# Designing a nanobody against a putative addiction module antidote protein

The target, a putative addiction module antidote protein from Pseudomonadota: MLIKLSPYDAAQLLDSEEMIEEYLLAVCEDGTSSEIARALGAIARARGITELAHKTGLTRQALYKALSGEGNPELATITKVAEALGLRLTLVRAPKNKQDAA

The starting nanobody, numbered sequentially along its chain: QVQLVESGGGSAQPGGSLRLSCAVSGSTARLIAMGWFRQAPGKQRELVARIGIRIGITNYADSVKGRFTISRDNGWNTVYLQSNSLKPEDSAVYYCNVILFDRSTYWFYLYWGQGTQVTVSS

Predicted complex (target, then binder):
Amino acid sequence: MLIKLSPYDAAQLLDSEEMIEEYLLAVCEDGTSSEIARALGAIARARGITELAHKTGLTRQALYKALSGEGNPELATITKVAEALGLRLTLVRAPKNKQDAA
Amino acid sequence: QVQLVESGGGSAQPGGSLRLSCAVSGSTARLIAMGWFRQAPGKQRELVARIGIRIGITNYADSVKGRFTISRDNGWNTVYLQSNSLKPEDSAVYYCNVILFDRSTYWFYLYWGQGTQVTVSS
């Protein structure tokens, strides 16, 4: 049996730390910059865009644009957004692929 | 097409053990989490245990903590529920549940197995 959850319903599901971490790792494993930006956008909608705009010093319109996945936002912008969401950008060693096979 | 194959159900005596397994195949979407829910007659389906695929953080219902253990194999396609110290209250149909994310639509997809009966005699 298959149940689909819309983007609105999915945003409501992303209000636990465990789900957010699993979702971000799934996207960041092999996602494009567009996919990563959209993932942060989903988290921002789940947590509140207005508060995020206040914390980052960006307008709501600037946030929608940066997190739409249709642009090329600066790393500094993505870092501000991540920090305002309680996240920290970091680099990790890429996994060796014996366990990552499909 | 995503397929879920559940096995390991059956009958046990109180204090006994059963090991449930759920194998996932045919997925092209990103796997987020896998787990087990159960439903006894006249009750709502409830979470038993869930494991996140990448971080591996586990969640358990209070009623099974210390007795049940969820784990996964190295291939990320099979999840196991080791069910120890079974009680009559654990009798239910156990459903495998898989959460997927489709990056082209941004929707989450929840797949449910057909269920396997666990019966613990009183």
């Amino acid at each position: 049996m298959l149940i689909k959850l819309s983007p609105y319903d999915a945003a409501q599901l992303l209000d636990s730390e465990e789900m957010i971490e699993e979702y971000l790792l799934a996207v960041c494993e092999d996602g494009t910059s567009s996919e990563i930006a959209r993932a942060l956008g989903a988290i921002a909608r789940a947590r509140g865009i207005t508060e995020l705009a206040h914390k980052t010093g960006l307008t709501r319109q600037a946030l929608y644009k940066a997190l739409s996945g249709e642009g090329n936002p600066e790393l500094a912008t993505i870092t501000k957004v991540a920090e305002a969401l309680g996240l920290r950008l970091t680099l990790v060693r890429a996994p060796k692929n014996k366990q990552d096979a499909a | 097409q995503v397929q879920l194959v559940e096995s390991g159900g059956g009958s046990a005596q109180p204090g006994g053990s059963l090991r449930l397994s759920c194998a996932v195949s045919g997925s092209t979407a990103r796997l987020i989490a896998m787990g087990w829910f159960r439903q006894a007659p006249g009750k709502q389906r409830e979470l038993v245990a869930r494991i996140g695929i990448r971080i591996g953080i586990t969640n358990y219902a209070d009623s099974v903590k210390g007795r049940f253990t969820i784990s996964r194999d190295n291939g990320w396609n099979t999840v196991y529920l080791q069910s120890n110290s079974l009680k009559p209250e654990d009798s239910a149909v156990y459903y495998c549940n898989v959460i997927l994310f489709d990056r082209s639509t941004y929707w989450f997809y929840l797949y449910w197995g057909q269920g396997t009966q666990v019966t613990v005699s009183s």

Every structure here is a computed model, and every binding outcome is a prediction drawn from those models rather than a measurement.

## Trial 1

In the binder's CDR1, I32 grazes target M19, E22, Y23 and A26. In CDR3, F108 rests against target A10 and Y23 and shares a backbone hydrogen bond with L5. What do the replacements I32Y and F108W do?

Prediction: Computed binding goes down, so the starting design remains the incumbent, the best so far. The model finds no reliable binding position. Either larger side chain may crowd the interface.

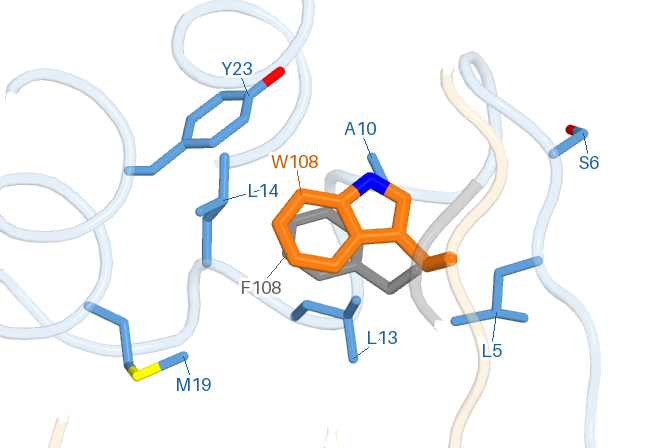
F108W beside target A10 and Y23, with the old side chain gray, the new one orange and target residues blue. Only one of the repeated predictions is pictured each time, with dashes for its possible hydrogen bonds; the text counts only contacts that most of the models share.

## Trial 2

In CDR3, F101 touches target Y23 and V27, while F108 meets A10 and Y23. How do F101W and F108I fare?

Prediction: Computed binding goes up, and both replacements enter the incumbent. The binder shifts, and W101 additionally reaches target A26, G31 and E35. I108 keeps target A10 and the backbone bond but leaves Y23, against which binder I32 now settles. A broad ring beside a smaller neighbor may fit this surface better.

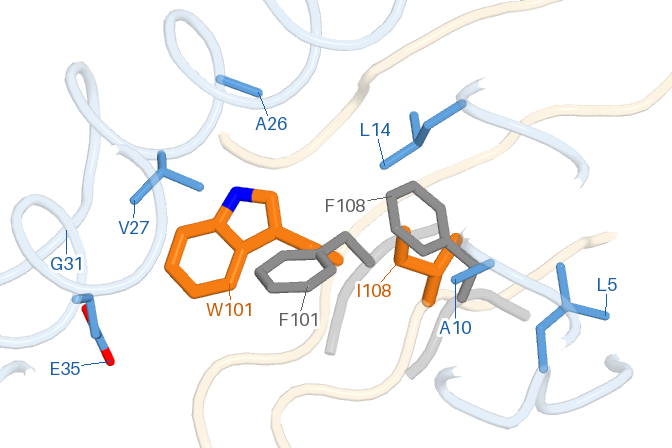
F108I and F101W near target A10, A26, V27 and E35.

## Trial 3

G26 in CDR1 has no lasting contact. I55 in CDR2 lies against target E21, E22 and L25, its backbone hydrogen-bonded to E22. L110 in CDR3 touches target L5 and pairs backbones with I3. What follows from G26A, I55P and L110F?

Prediction: Computed binding goes down sharply, with no dependable placement, and the incumbent stays. Proline is a plausible culprit because it lacks the backbone NH that could bond to target E22.

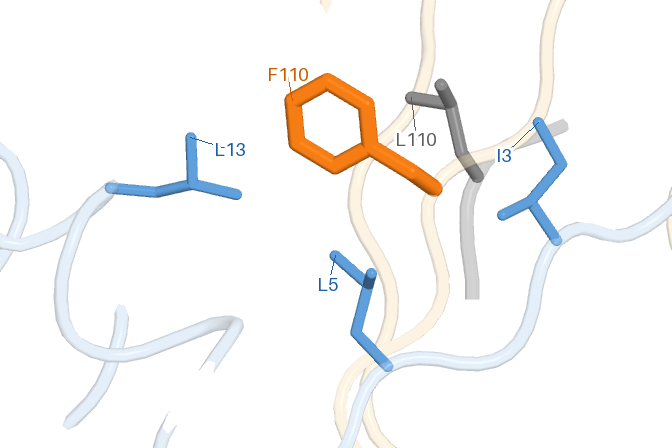
L110F near target I3, L5 and L13.

## Trial 4

I53 in CDR2 bonds through its backbone to target E22. W101 covers target Y23, A26, V27, G31 and E35, and R103 in CDR3 forms salt bridges with D30 and E35. What about I53K, W101Y and R103L?

Prediction: Computed binding holds roughly level, leaving the incumbent in place. K53 retains the backbone bond, Y101 touches only target Y23 and V27, and L103 meets V27 and E35. New nonpolar contact may offset the lost salt bridges.

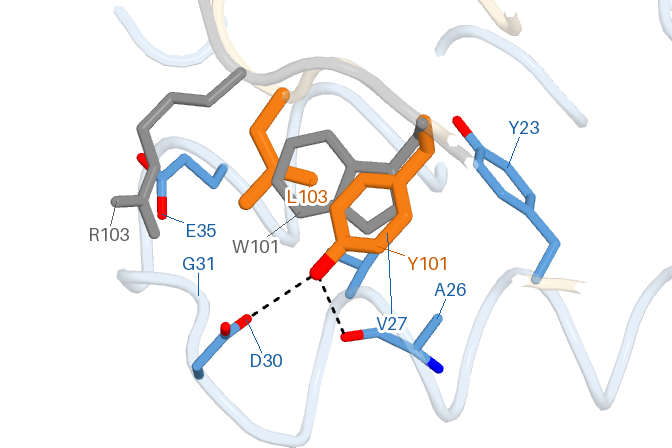
W101Y and R103L near target Y23, V27, D30 and E35.

## Trial 5

The backbone of G56 in CDR2 hydrogen-bonds to target E22. What does G56H change?

Prediction: Computed binding barely moves, and the incumbent stands. H56 only brushes target E22, while binder I55 trades target L25 for E18. This particular bond seems dispensable.

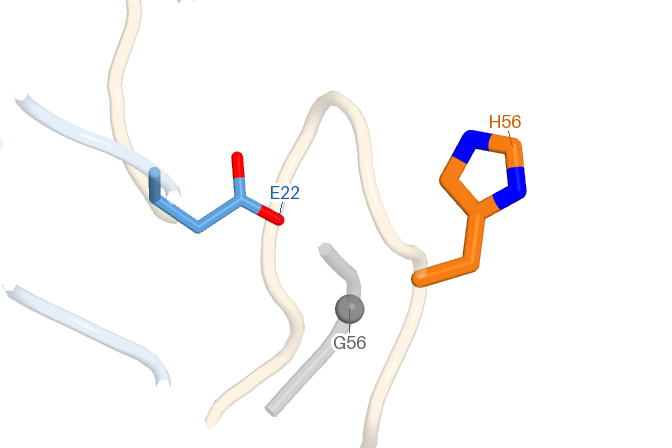
G56H beside target E22.

## Trial 6

W101 spans target residues from Y23 to E35, and Y109 in CDR3 leans on target L2 and K4. How do W101F and Y109D compare?

Prediction: The incumbent remains, with computed binding about equal. F101 touches just target Y23 and V27, while D109 and binder D102 form salt bridges with target K4. Either these compensate, or tryptophan's extra reach matters little.

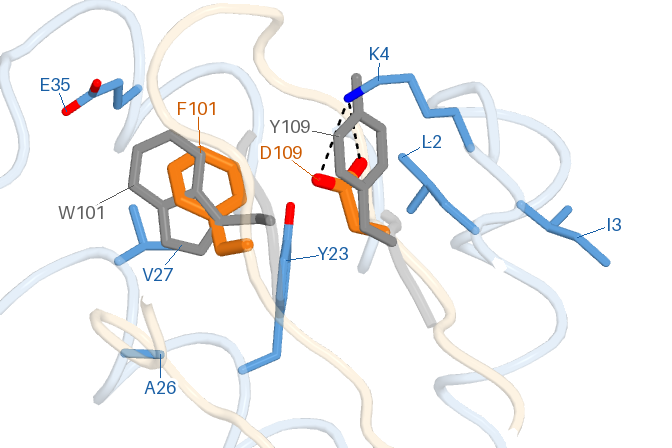
W101F and Y109D with target K4, Y23 and V27.

## Trial 7

In CDR1, L31 skims target A26, and I32 sits against E22 and Y23. Where do L31F and I32Y lead?

Prediction: Down goes computed binding, and neither replacement is kept. The model cannot place the binder with confidence. Both trials containing Y32 end this way, suggesting too little room for its ring, although it never appears alone.

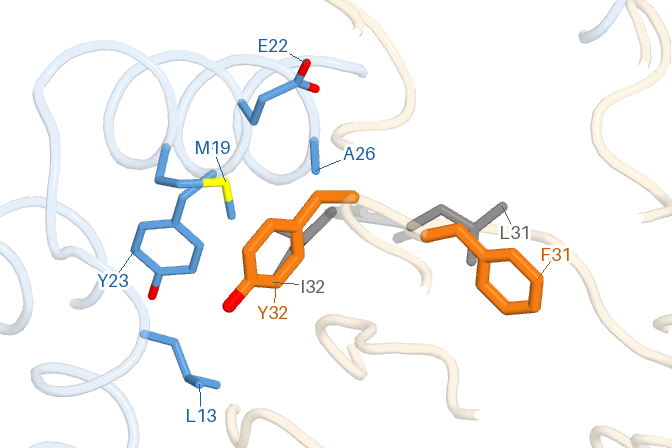
I32Y and L31F near target E22, Y23 and A26.

## Trial 8

T28 in CDR1 makes no consistent contact, I53's backbone bonds to target E22, and Y106 in CDR3 rests on target R38. What comes of T28I, I53L and Y106L?

Prediction: Computed binding is essentially unchanged, as is the incumbent. I28 stays uninvolved, and L106 touches target E35 and R38. L53 preserves the bond, as lysine did, probably because the backbone supplies it.

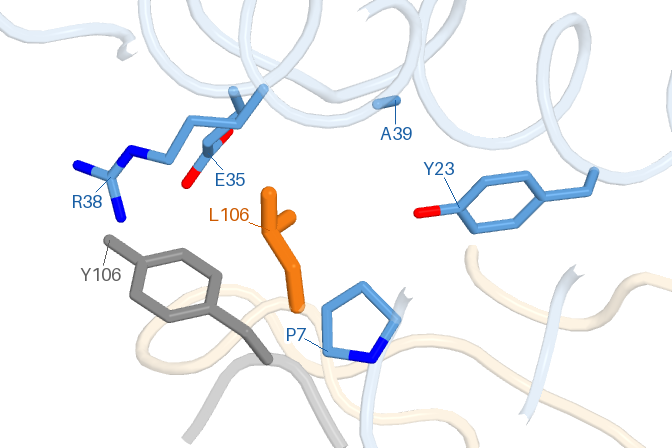
Y106L near target E35 and R38.

## Trial 9

G52 in CDR2 hardly reaches target E22, and Y106 lies against target R38. What happens with G52F and Y106F?

Prediction: Computed binding goes up, making this the incumbent. The binder repositions, with F52 against target E18, M19 and E22, and F106 against P7, Y23, E35, R38 and A39. Binder R54 gains a salt bridge to target E22, while R50 loses one to target D15. F52 plausibly fills empty space, covering methionine and the glutamates' nonpolar stems, but the replacements are not tested separately.

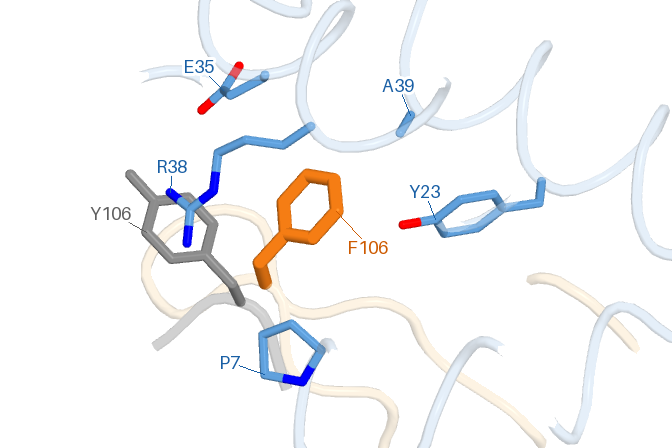
Y106F with target P7, Y23, E35, R38 and A39.

## Trial 10

I32 touches target E22. R54 in CDR2 lies along target L25 and A26 and forms salt bridges with E22 and E29. T105 in CDR3 grazes target P7 and R38. What do I32A, R54Q and T105S bring?

Prediction: Computed binding goes down steeply, so the incumbent survives. Q54 keeps its backbone bond to target E22 but loses both salt bridges, and A32 and S105 scarcely touch the target. Removing positive charge from this acidic helix is a likely cause, perhaps compounded by alanine's small size.

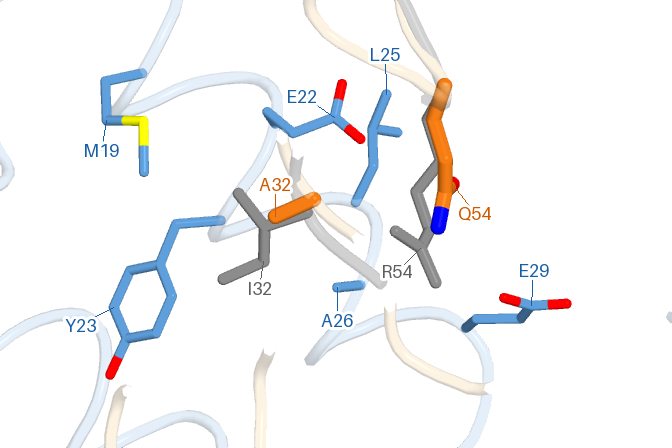
R54Q and I32A near target E22, L25 and E29.

## Trial 11

T105 brushes target P7 and R38, while L110 touches L5 and pairs backbones with I3. What is the effect of T105E and L110Y?

Prediction: Computed binding stays about level, and the incumbent continues. E105 finds no stable partner. Y110 touches target L5 and L13 but lacks the backbone bond, possibly an even exchange.

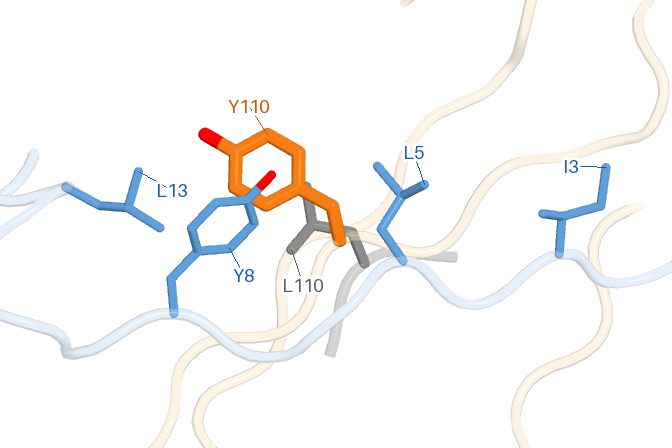
L110Y near target I3, L5 and L13.

## Trial 12

Y109 rests on target L2 and K4. How does Y109Q fare?

Prediction: There is no clear change in computed binding, and the incumbent stays. Q109 makes no persistent contact, so the ring's hold on the target's N-terminal tail appears to add little.

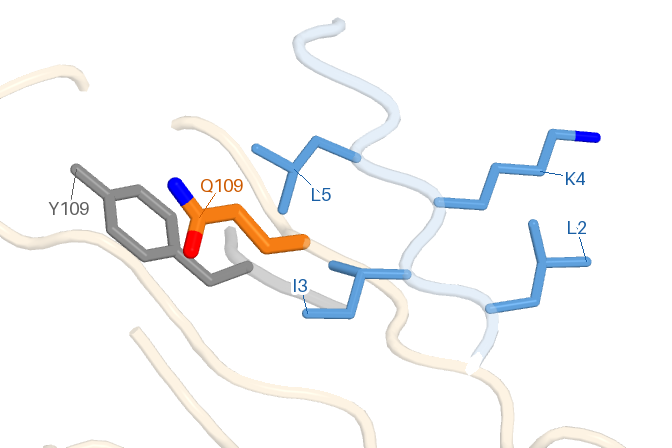
Y109Q near target L2 and K4.

## Trial 13

F106 touches target P7, Y23, E35, R38 and A39. What does F106G do?

Prediction: Computed binding remains much the same, and the incumbent keeps F106. Glycine only skims the target, so the ring's contacts evidently overstate its value. This points, indirectly, to F52 as the more useful replacement in trial 9.

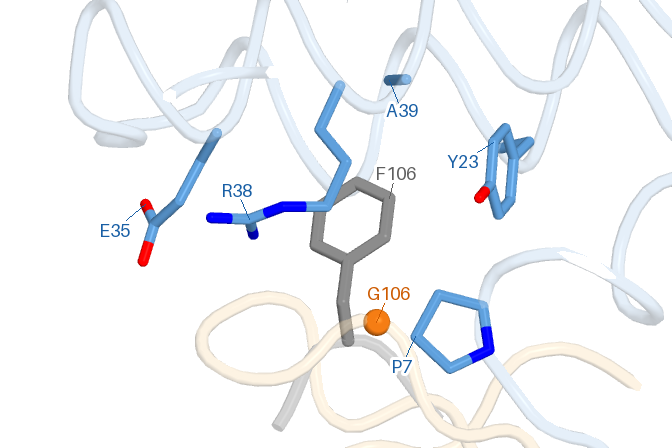
F106G with target P7, Y23, E35, R38 and A39.

## Trial 14

I32 now rests only on target E22. What does its isomer do in I32L?

Prediction: Computed binding goes up, and L32 joins the incumbent. It reaches target M19 and Y23 as well as E22. Leucine branches farther from the backbone, which probably suits this hydrophobic patch without tyrosine's bulk.

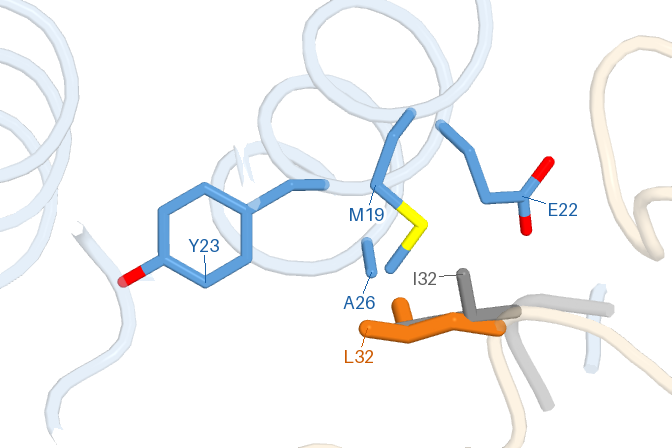
I32L beside target M19, E22 and Y23.

## Trial 15

I55 touches target E18 and E21, with its backbone bonded to E22. F106 meets target E35, R38 and A39, and L110 grazes L5 and L13. What results from I55P, F106Y and L110M?

Prediction: The incumbent stays, as computed binding goes down by a wide margin. Y106 retains target E35 and R38, and M110 touches L13, but P55 loses its hold, backbone bond included. Proline, shared with trial 3, is again the leading suspect.

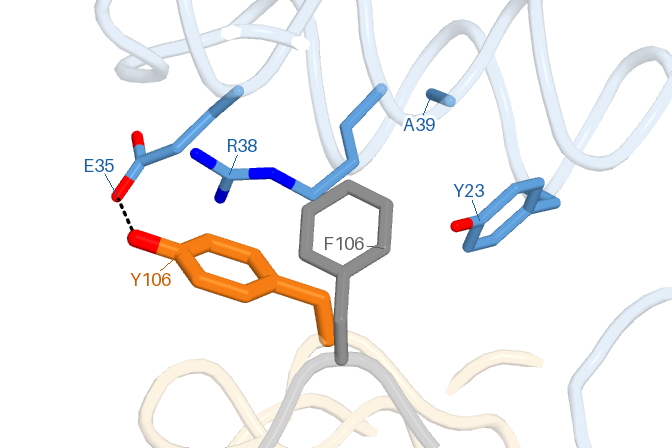
F106Y near target E35, R38 and A39.

## Trial 16

I55 still contacts target E18, E21 and E22, W107 in CDR3 rests on target P7, and L110 brushes L5 and L13. What about I55L, W107T and L110G?

Prediction: Computed binding goes up, and all three replacements are kept. L55 preserves the backbone bond and lies against target E18, E21, E22 and L25. T107 has no lasting contact, while G110 pairs backbones with target Y8. As the binder shifts, its N97 hydrogen-bonds to target Y8 and its I99 reaches target L13 and M19. Less bulk in CDR3 may let the target's tail settle differently, though no replacement can be credited alone.

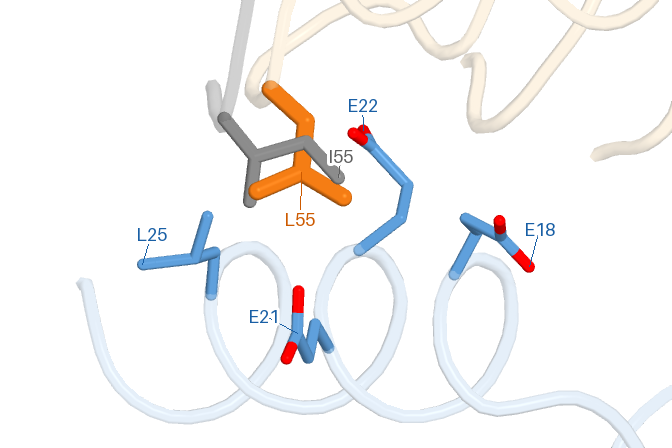
I55L beside target E18, E21, E22 and L25.

## What the predictions favor

The last incumbent is the best overall, with a confidently modeled interface and far better computed binding than the start. It carries I32L, G52F, I55L, F101W, W107T, F108I and L110G.

Final sequence: QVQLVESGGGSAQPGGSLRLSCAVSGSTARLLAMGWFRQAPGKQRELVARIFIRLGITNYADSVKGRFTISRDNGWNTVYLQSNSLKPEDSAVYYCNVILWDRSTFTIYGYWGQGTQVTVSS

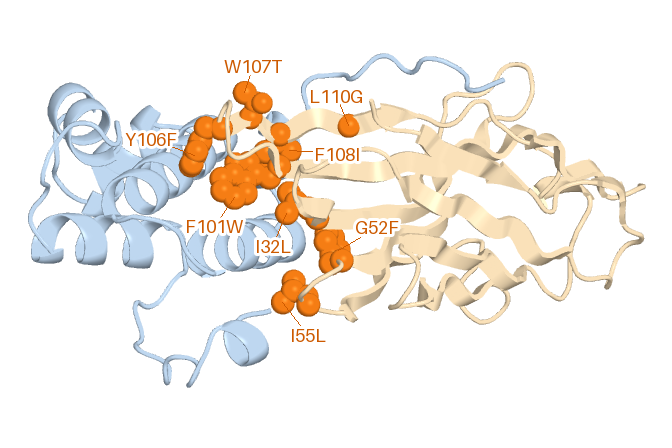
The final complex, with the target pale blue, the binder pale orange and side chains that differ from the start as orange spheres.

The predictions favor hydrophobic side chains along the target helix spanning E18 to E29. Binder L32 covers target M19 and Y23, F52 covers E18 and M19, and L55 reaches L25. An aromatic at binder 101 suits target Y23 and V27, while binder I99 and I108 meet the patch around target A10, L13 and L14. Of the kept replacements, only I32L is supported in isolation.

Among polar contacts, the models favor binder R54 between target E22 and E29, and a backbone at binder 55 able to bond to E22. In the final model, the backbones of binder I108 and G110 pair with target A10 and Y8. Binder positions 53, 56, 103, 106 and 109 appear more tolerant.

The predictions argue against proline at binder 55, tyrosine at 32 and removing the charge at 54, and less firmly against tryptophan at 108 or alanine at 32. Each of these warnings comes from replacements made in combination.